# Minibinder variants against a type 1 pili tip component

A loop glutamate, flanked by an aspartate and a leucine, stood out at the modelled binding site of this type 1 pili tip component from Gammaproteobacteria. Every structure described here, and every gain, loss or lack of change, was estimated by computation rather than measured.

Target sequence: MNVKELIASWEKVRSDKQSETEFTLGLSKKDAARVEALVGLYPGMDRNQILSQLITTALDEVERQMPYKPGKKVVSFDELGDPLYEDIGLTPKYLKLLHQYSKQSDKSQHKQQTQ

Starting minibinder, 94 residues: QSPEEKRAIIKKVKKAVFEEVGMGNVKIAAMGDTEETKEWEKNRAEDLKEVVDKFMDGEISVEELKEERREVAKYYQKEADAMFDEYLEEDDNQ

This is the structural model for those sequences.
């Protein structure tokens, strides 16, 4: 989903839950004002929903923009019969880290358990 | 148009569409060689070849090639994303 599609979706009334993992972050004064302006423009959305969806859209763009870096190993052939090479850039490493983090079910491997 | 000119057009379209969609092929590769990922690759390759063959045979225009290739790329990117999301949430419960 791109930013244009995201903004269009905010004009709809909804109450969907967006995230089960919470982060605390500080925004610059300018970015905080931008977020509050958006909250004011789209009364069907709360602040956390807007922030969560902006972050998702930005992460989708980060993934789209990760450069392909061809290696030497042929892994497939395209529809013209030309070789397709293994990606030796950051994308495979990113996906491996993403898998590892997602497989761990909490934010802390060293839980501070009370009770 | 000569076959060489058509091939050059296809390569240009492939690059443009790749920049519009995400890392679907790399997501599929990261999940390993399973029956499901093999089927995804086979079906995608067949659908892409069909679009290219129609263009090479003169059945569709350059603009139709772009649109059809974009539709195929979006479909398989969406499937790759869904498969990868499920892969990320998979737990080995004993």
């Amino acid at each position: 989903m791109n930013v244009k599609e995201l903004i269009a979706s905010w004009e709809k009334v909804r109450s969907d839950k967006q995230s089960e993992t919470e982060f605390t972050l500080g925004l610059s004064k300018k970015d905080a004002a931008r977020v509050e302006a958006l909250v004011g423009l789209y009364p069907g959305m709360d602040r956390n929903q807007i922030l969560s969806q902006l972050i998702t859209t930005a992460l989708d763009e980060v993934e789209r923009q990760m450069p392909y870096k061809p290696g030497k190993k042929v892994v497939s052939f395209d529809e013209l019969g030309d070789p397709l090479y293994e990606d030796i850039g950051l994308t495979p490493k990113y996906l491996k880290l993403l898998h590892q983090y997602s497989k761990q079910s909490d934010k802390s491997q060293h839980k501070q358990q009370t009770q | 148009q000569s076959p060489e000119e058509k091939r050059a057009i296809i390569k240009k379209v492939k690059k443009a569409v790749f920049e519009e969609v995400g890392m679907g092929n790399v997501k599929i590769a990261a999940m390993g060689d399973t029956e499901e990922t093999k089927e995804w690759e086979k079906n995608r390759a067949e659908d892409l070849k069909e679009v290219v063959d129609k263009f090479m045979d003169g059945e569709i225009s350059v603009e139709e090639l772009k649109e059809e290739r974009r539709e195929v790329a979006k479909y398989y990117q969406k499937e790759a994303d869904a498969m990868f999301d499920e892969y990320l949430e998979e737990d080995d419960n004993q």

The glutamate, target E79, met L48 on binder helix 2 and R69 on helix 3. Binder helix 1 ran from target D78, L80 and D82 across to E63, T91 and L95, while the end of helix 3 lay against target L95, L98 and H99. All mutations were in the binder, and each variant was made from and compared with the running best, initially the starting design.

## L48N/L88F

L48N/L88F ranked far lower than the starting design. Binder L48 had rested against target E79, and L88 against target L98, H99 and S102. The variant could not be placed reliably on the target, so its contacts were unknown. A polar amide and a bulkier ring may each have fitted less well than leucine.

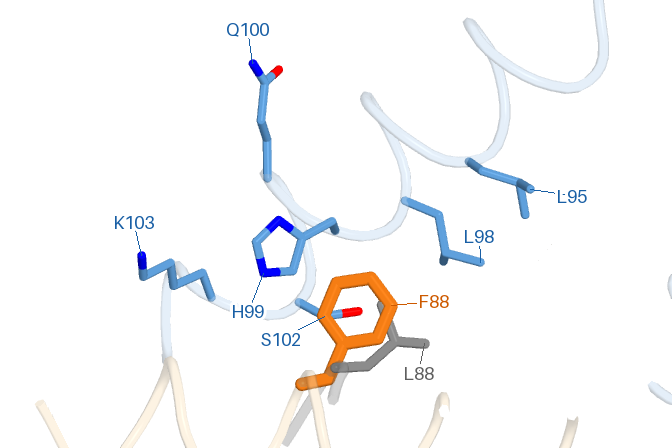
L88F near target L98, H99 and S102, with the variant overlaid on the earlier pose (old side chain gray, new one orange, target residues blue). Dashes in these pictures mark polar contacts in a single prediction; the discussion ignores those that don't recur across predictions.

## L48D/L88F

L48D/L88F was a poorer predicted binder, and its binding mode was uncertain. The same leucines were replaced, this time putting a negative charge where L48 had met target E79. Charge repulsion would not explain why the drop was smaller than with asparagine.

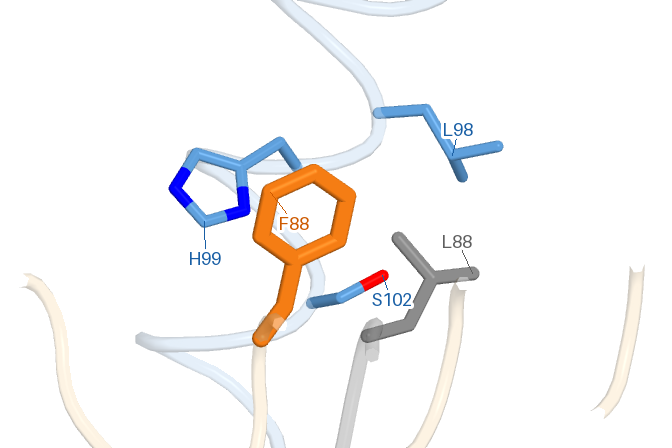
L88F beside target L98, H99 and S102.

## E20D/M23S/R69S/Y87N

The predicted effect of E20D/M23S/R69S/Y87N was strongly negative, and no reliable complex emerged. Binder E20 had only grazed target R64, but M23 had lain against target E63, M66 and T91, R69 had formed a salt bridge with target E79, and Y87 had leaned on target H99. Shortening all these side chains probably removed support across the site.

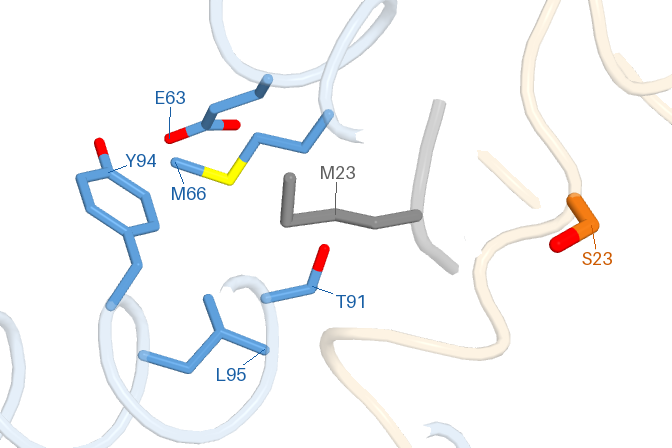
M23S near target E63, M66 and T91, with the variant overlaid on the earlier pose.

## D91N

D91N left the ranking essentially unchanged and was not kept. The aspartate, late in binder helix 3, had been at the edge of contact with target K103, and the asparagine had no lasting partner. Binder R7 gained a salt bridge to target D82. The charge at position 91 apparently mattered little in this design.

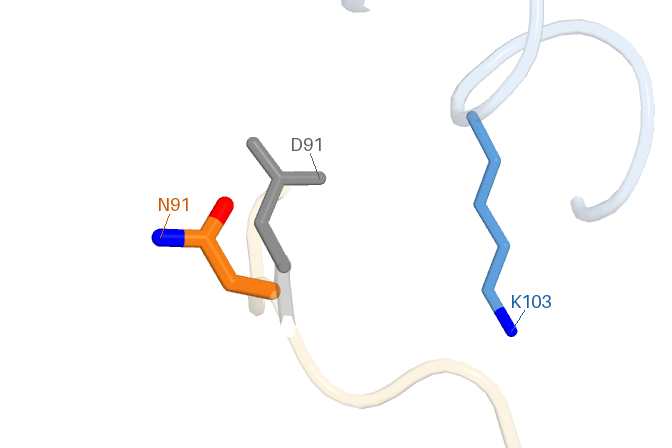
D91N near target K103.

## A29R/A45V

A29R/A45V ranked higher and became the running best. Neither alanine had engaged the target. On binder helix 1, R29 reached a target strand, lying against V75 and hydrogen bonding to S76, while V45 on helix 2 met target E79. Binder V52 lost its contact with E79, and R7 gained a salt bridge to target D82. The larger side chains plausibly filled unused space, although their contributions could not be separated.

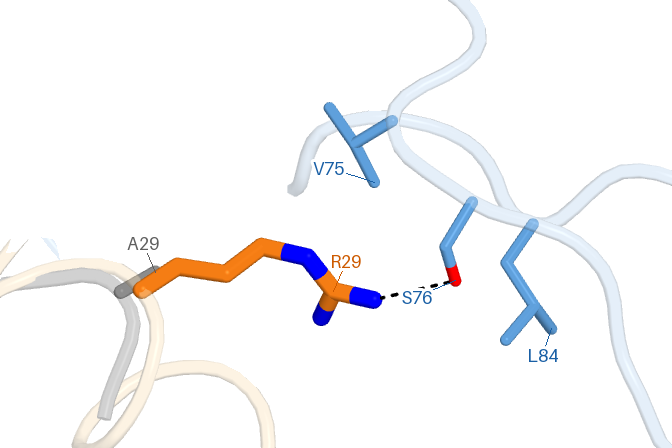
A29R with target V75, S76 and L84.

## E89Q

E89Q had a neutral predicted effect and was set aside. Neither glutamate nor glutamine at this position on binder helix 3 held any contact with the target, consistent with the charge being dispensable.

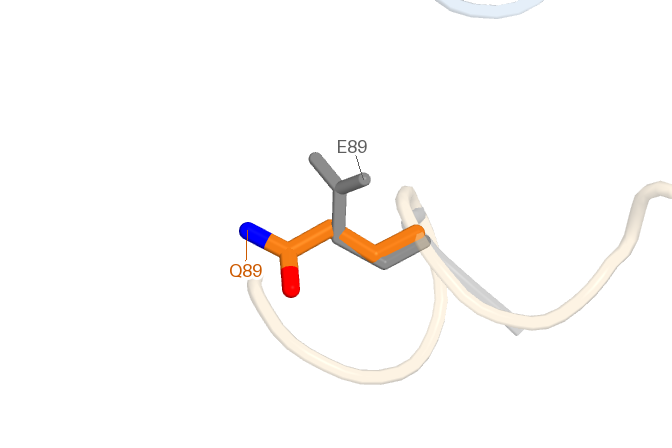
E89Q, with no target residue close enough to be drawn.

## K49R

With K49R, the ranking stayed about the same. The lysine on binder helix 2 had brushed target E79, and arginine rested more fully against it, though without a salt bridge. The added contact brought no evident benefit, and K49 was retained.

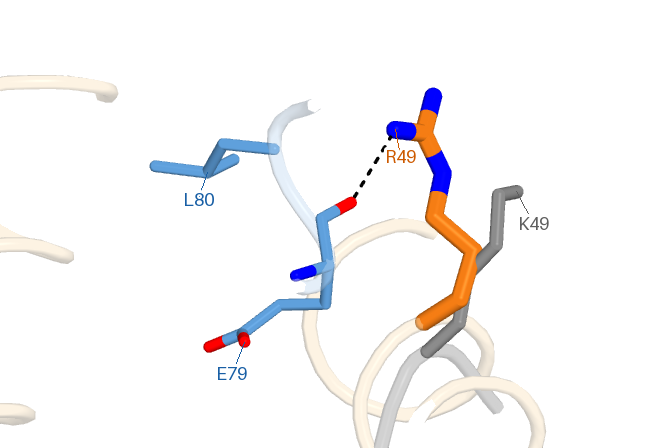
K49R beside target E79 and L80.

## R29P/A30G

R29P/A30G ranked lower than the running best. Proline gave up the contacts of binder R29 with target V75 and S76, and glycine lost the alanine's marginal contact with target L95. Both residues tend to destabilize helices, which may explain why the binder shifted. Its F18 left target Y68, and its V26 left target T91 and P92. New contacts from binder K14 and V52 to target E79, and from F84 to target L98, did not compensate.

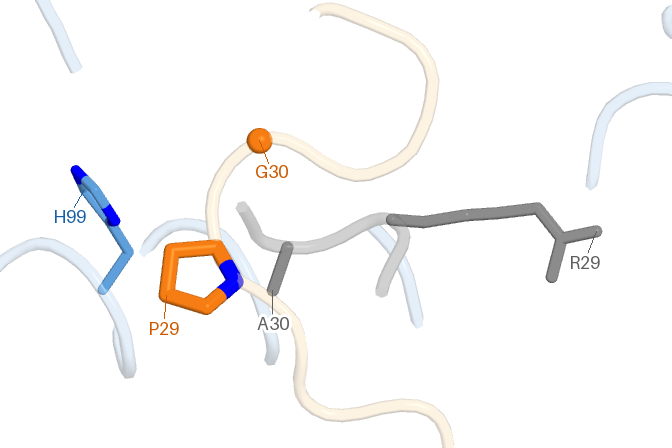
R29P/A30G near target H99, with the earlier binder overlaid on the new pose.

## E19K/D92N

E19K/D92N was a comparable predicted binder and was not carried forward. Binder position 19 remained on the fringe of target R64 despite the charge reversal. At the end of helix 3, N92 lay against target D106, whereas D92 had skimmed target K103. These peripheral changes appeared to have little net consequence.

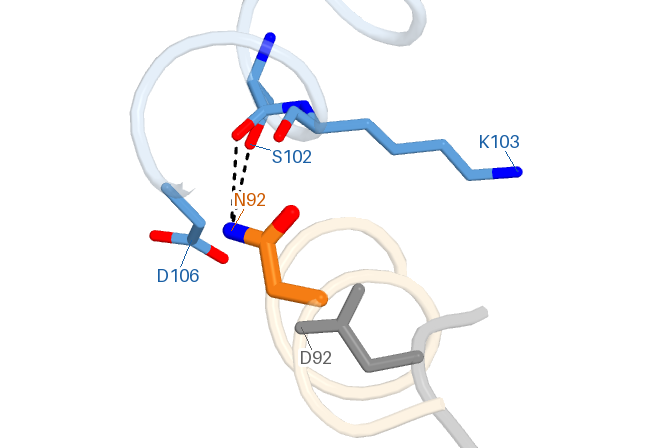
D92N with target S102, K103 and D106.

## E19N

E19N produced a better predicted binder and became the running best. The glutamate on binder helix 1 had made only glancing contact with target R64, and the asparagine had no persistent partner. The gain belonged to this single mutation, but the contacts did not explain it.

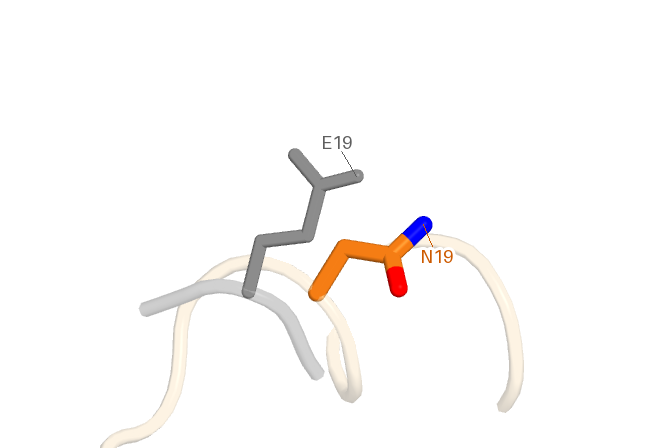
E19N, with no target residue within drawing range.

## D33E/E41Q

D33E/E41Q ranked much lower. Position 33, in a binder loop, was clear of the target before and after, and Q41 on helix 2 lost the glutamate's faint contact with target S76. A distant salt bridge between binder D92 and target K103, present in the running best, also disappeared. Such modest changes did not readily account for so large a drop.

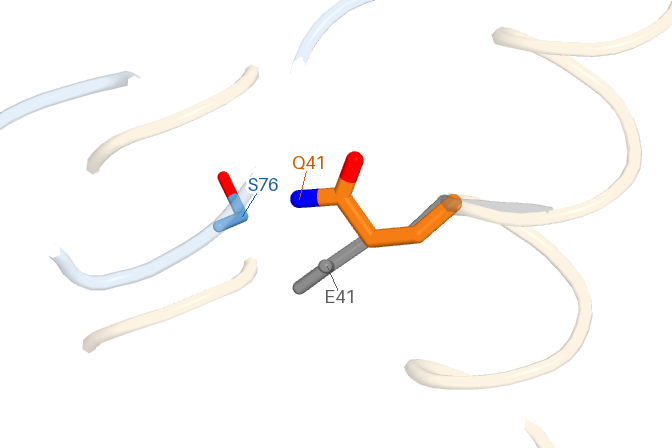
E41Q near target S76.

## K14R/V62A

For K14R/V62A, the predicted effect was negative. Arginine on binder helix 1 preserved the lysine's salt bridge to target D78 and added one to target D82. Position 62 on helix 3 did not engage the target in either form, and binder M23 lost a contact with target Y94. The smaller alanine may have loosened the binder's fold, or arginine may have fitted less well despite its extra charge pairing.

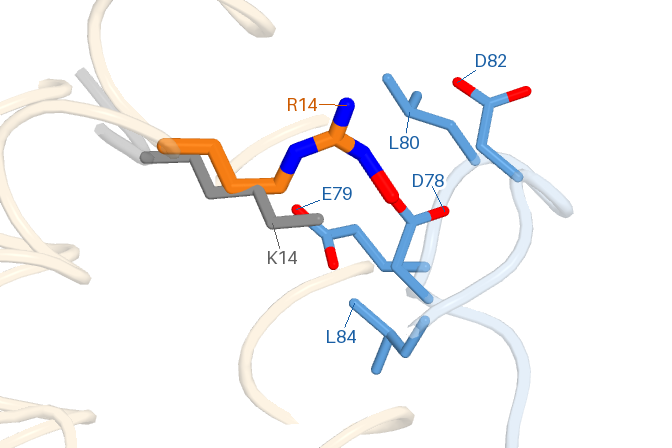
K14R among target D78, E79, L80 and D82.

## K11W/F18L/R29P/Y87R

K11W/F18L/R29P/Y87R was a far poorer predicted binder, with no dependable placement on the target. Binder K11 had covered target L80 and paired with D82, a salt bridge that tryptophan could not make. Binder F18 and Y87 had rested on target Y68 and H99, respectively. Binder R29 had touched target V75, albeit near the like charge of target K73. Lost aromatic surface and a proline in helix 1 could also have contributed.

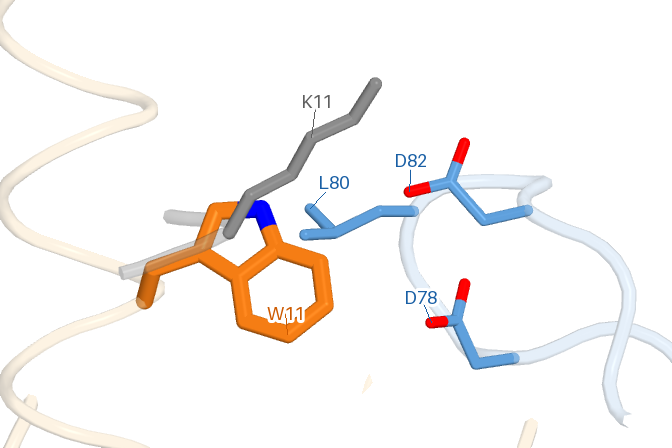
K11W with target D78, L80 and D82.

## E63D

E63D made no appreciable difference to the ranking and was not adopted. Binder position 63, on helix 3, stayed out of contact with the target, so shortening the side chain while keeping its charge presumably left the interface undisturbed.

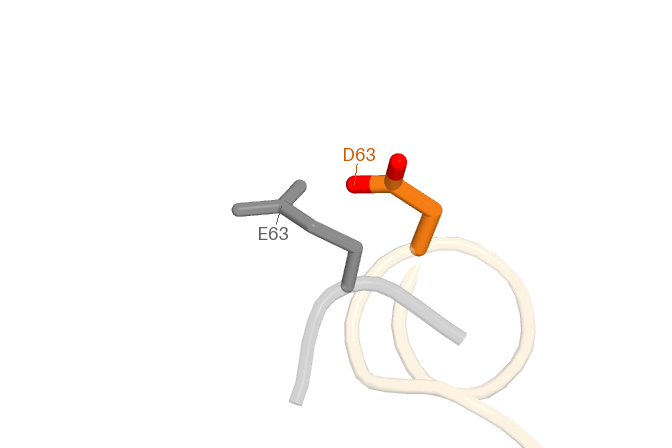
Binder E63D, with no target residue near enough to show.

## V21W/K27H/K49N/F84M

V21W/K27H/K49N/F84M had a large negative predicted effect. Binder H27 stayed against target L95 but lacked the lysine's salt bridge to target E63, and M84 only grazed L95, which the phenylalanine had covered. Binder W21 lost a marginal contact with target R64. Although binder N49 settled against target E79 and V52 reached target L80, F18 separated from target Y68, and M23 from target M66 and T91. A weaker hold on the target's helices was a likely cause.

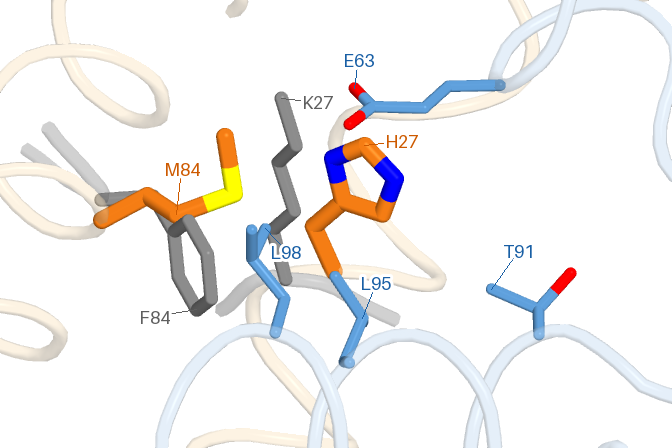
K27H/F84M with target E63, T91, L95 and L98.

## L48I/L88A

L48I/L88A ranked far below the running best, and its position on the target was unresolved. Binder L48 had adjoined target E79, while L88 had lain on target L98 and H99 and hydrogen bonded through its backbone to target S102. Alanine offered less nonpolar surface and isoleucine a different shape. As with the earlier replacements of this pair, either position could have been responsible.

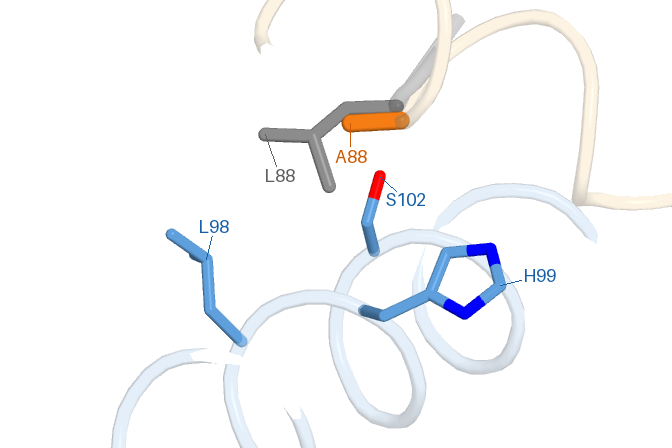
L88A near target L98, H99 and S102, with the variant overlaid on the earlier pose.

## K15E/E20M/R69Y/K74E

The predicted effect of K15E/E20M/R69Y/K74E was positive, making it the running best. Binder E20 had only skirted target R64, whereas M20 lay against it and formed a backbone-to-backbone hydrogen bond. Binder Y69 replaced the arginine's salt bridge to target E79 with a hydrogen bond and close packing. Binder K14 gained a salt bridge to E79, and N19 now touched target Q65 and hydrogen bonded to its backbone. Positions 15 and 74 stayed off the interface. Closer fit around R64 and E79 plausibly helped, though no mutation was tested alone.

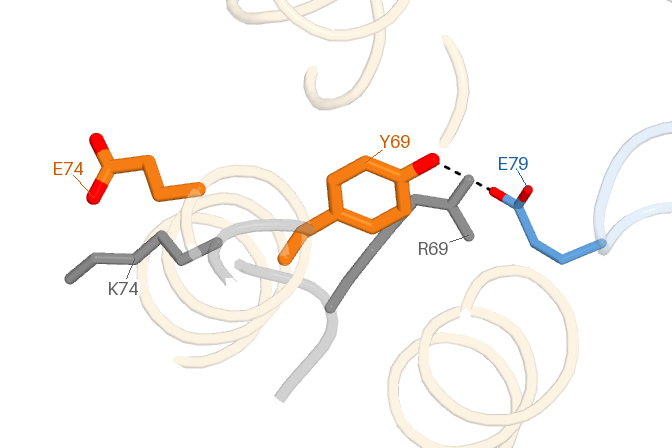
R69Y/K74E with target E79.

## K14H/R44Y/K49N/L88F

K14H/R44Y/K49N/L88F was a much poorer predicted binder and yielded no trustworthy model of the complex. Binder K14 had paired with target D78 and E79, a role for which the shorter, mostly neutral histidine seemed ill suited. Binder R44 and K49 had only brushed target L84 and E79, respectively, while L88 had rested on target L98 and H99. Every variant containing L88F ranked lower, but each also carried other changes.

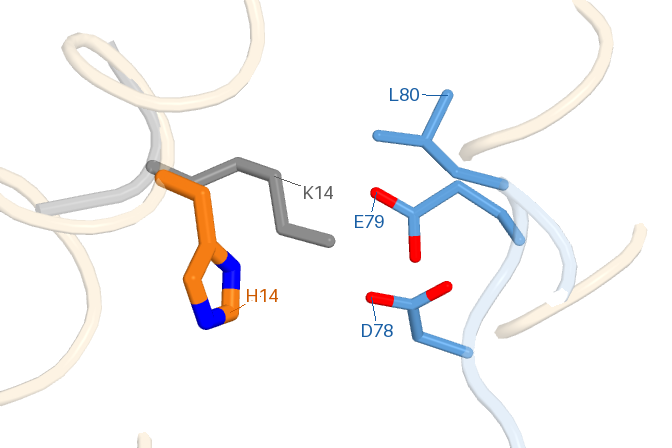
K14H near target D78, E79 and L80, with the variant overlaid on the earlier pose.

## V26N/A30Y

V26N/A30Y ranked higher and was carried forward. Binder V26 had sat against target T91, P92 and L95. Asparagine kept the T91 contact and hydrogen bonded to target D87. One helical turn away, Y30 replaced an unengaged alanine, spreading over target L95, K96 and H99 and hydrogen bonding to H99. Binder M23 left L95, but F84 gained target L98, and D92 reached target S102 and D106. The tyrosine may have taken over coverage of L95 while the asparagine added a polar anchor.

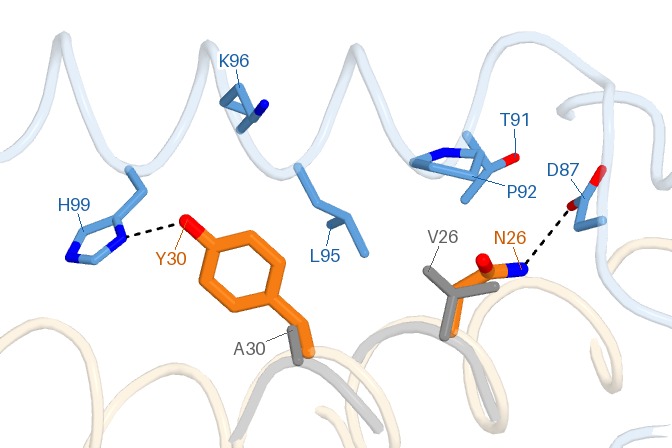
V26N/A30Y with target D87, T91, P92, L95, K96 and H99.

## Final design

The best design overall combined K15E, E19N, E20M, V26N, A29R, A30Y, A45V, R69Y and K74E. It ranked far higher than the start, and its interface was predicted with confidence.

Final sequence: QSPEEKRAIIKKVKEAVFNMVGMGNNKIRYMGDTEETKEWEKNRVEDLKEVVDKFMDGEISVEELKEEYREVAEYYQKEADAMFDEYLEEDDNQ

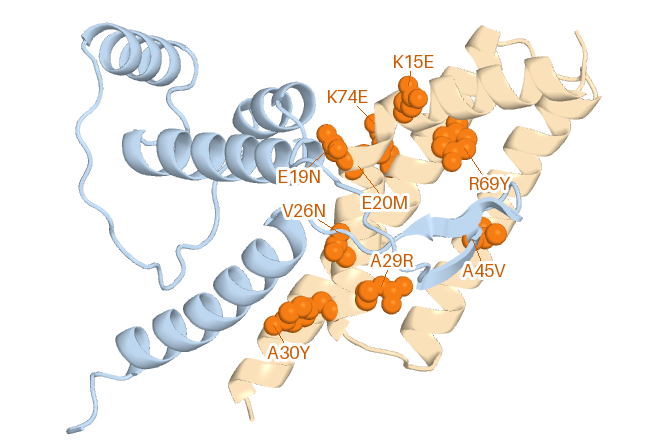
The whole final complex, with the target pale blue, the binder pale orange and side chains that differ from the start as orange spheres.

## What the predictions favored

Around the target's acidic D78, E79 and D82, the predictions favored lysines at binder positions 11 and 14, with I10 and K11 covering target L80. Target E79 was also well served by uncharged neighbors: nonpolar V45 and L48, and a hydrogen-bonding tyrosine at position 69. Binder R29 extended the interface to target V75.

Along target residues 63 to 68, the favored binder offered methionines at 20 and 23 for packing, N19 for hydrogen bonds to the backbone, and K27 to pair with target E63. Binder N26 supplied a hydrogen bond to target D87. The helical face bearing target L95, L98 and H99 favored large aromatic or aliphatic side chains, namely binder Y30, F84, Y87 and L88. Binder D91 and D92 added polar contacts at its edge, although like charges remained close at binder D81 with target E63 and binder D92 with target D106.

The predictions disfavored proline and glycine in helix 1, joint replacement of L48 and L88, and combinations that shrank interface side chains or removed the lysine salt bridges. Most of this evidence came from grouped mutations, so it supported the overall pattern more firmly than any single position. An added contact was not enough by itself, and the favored designs extended the interface while keeping both the acidic loop and the helical face engaged.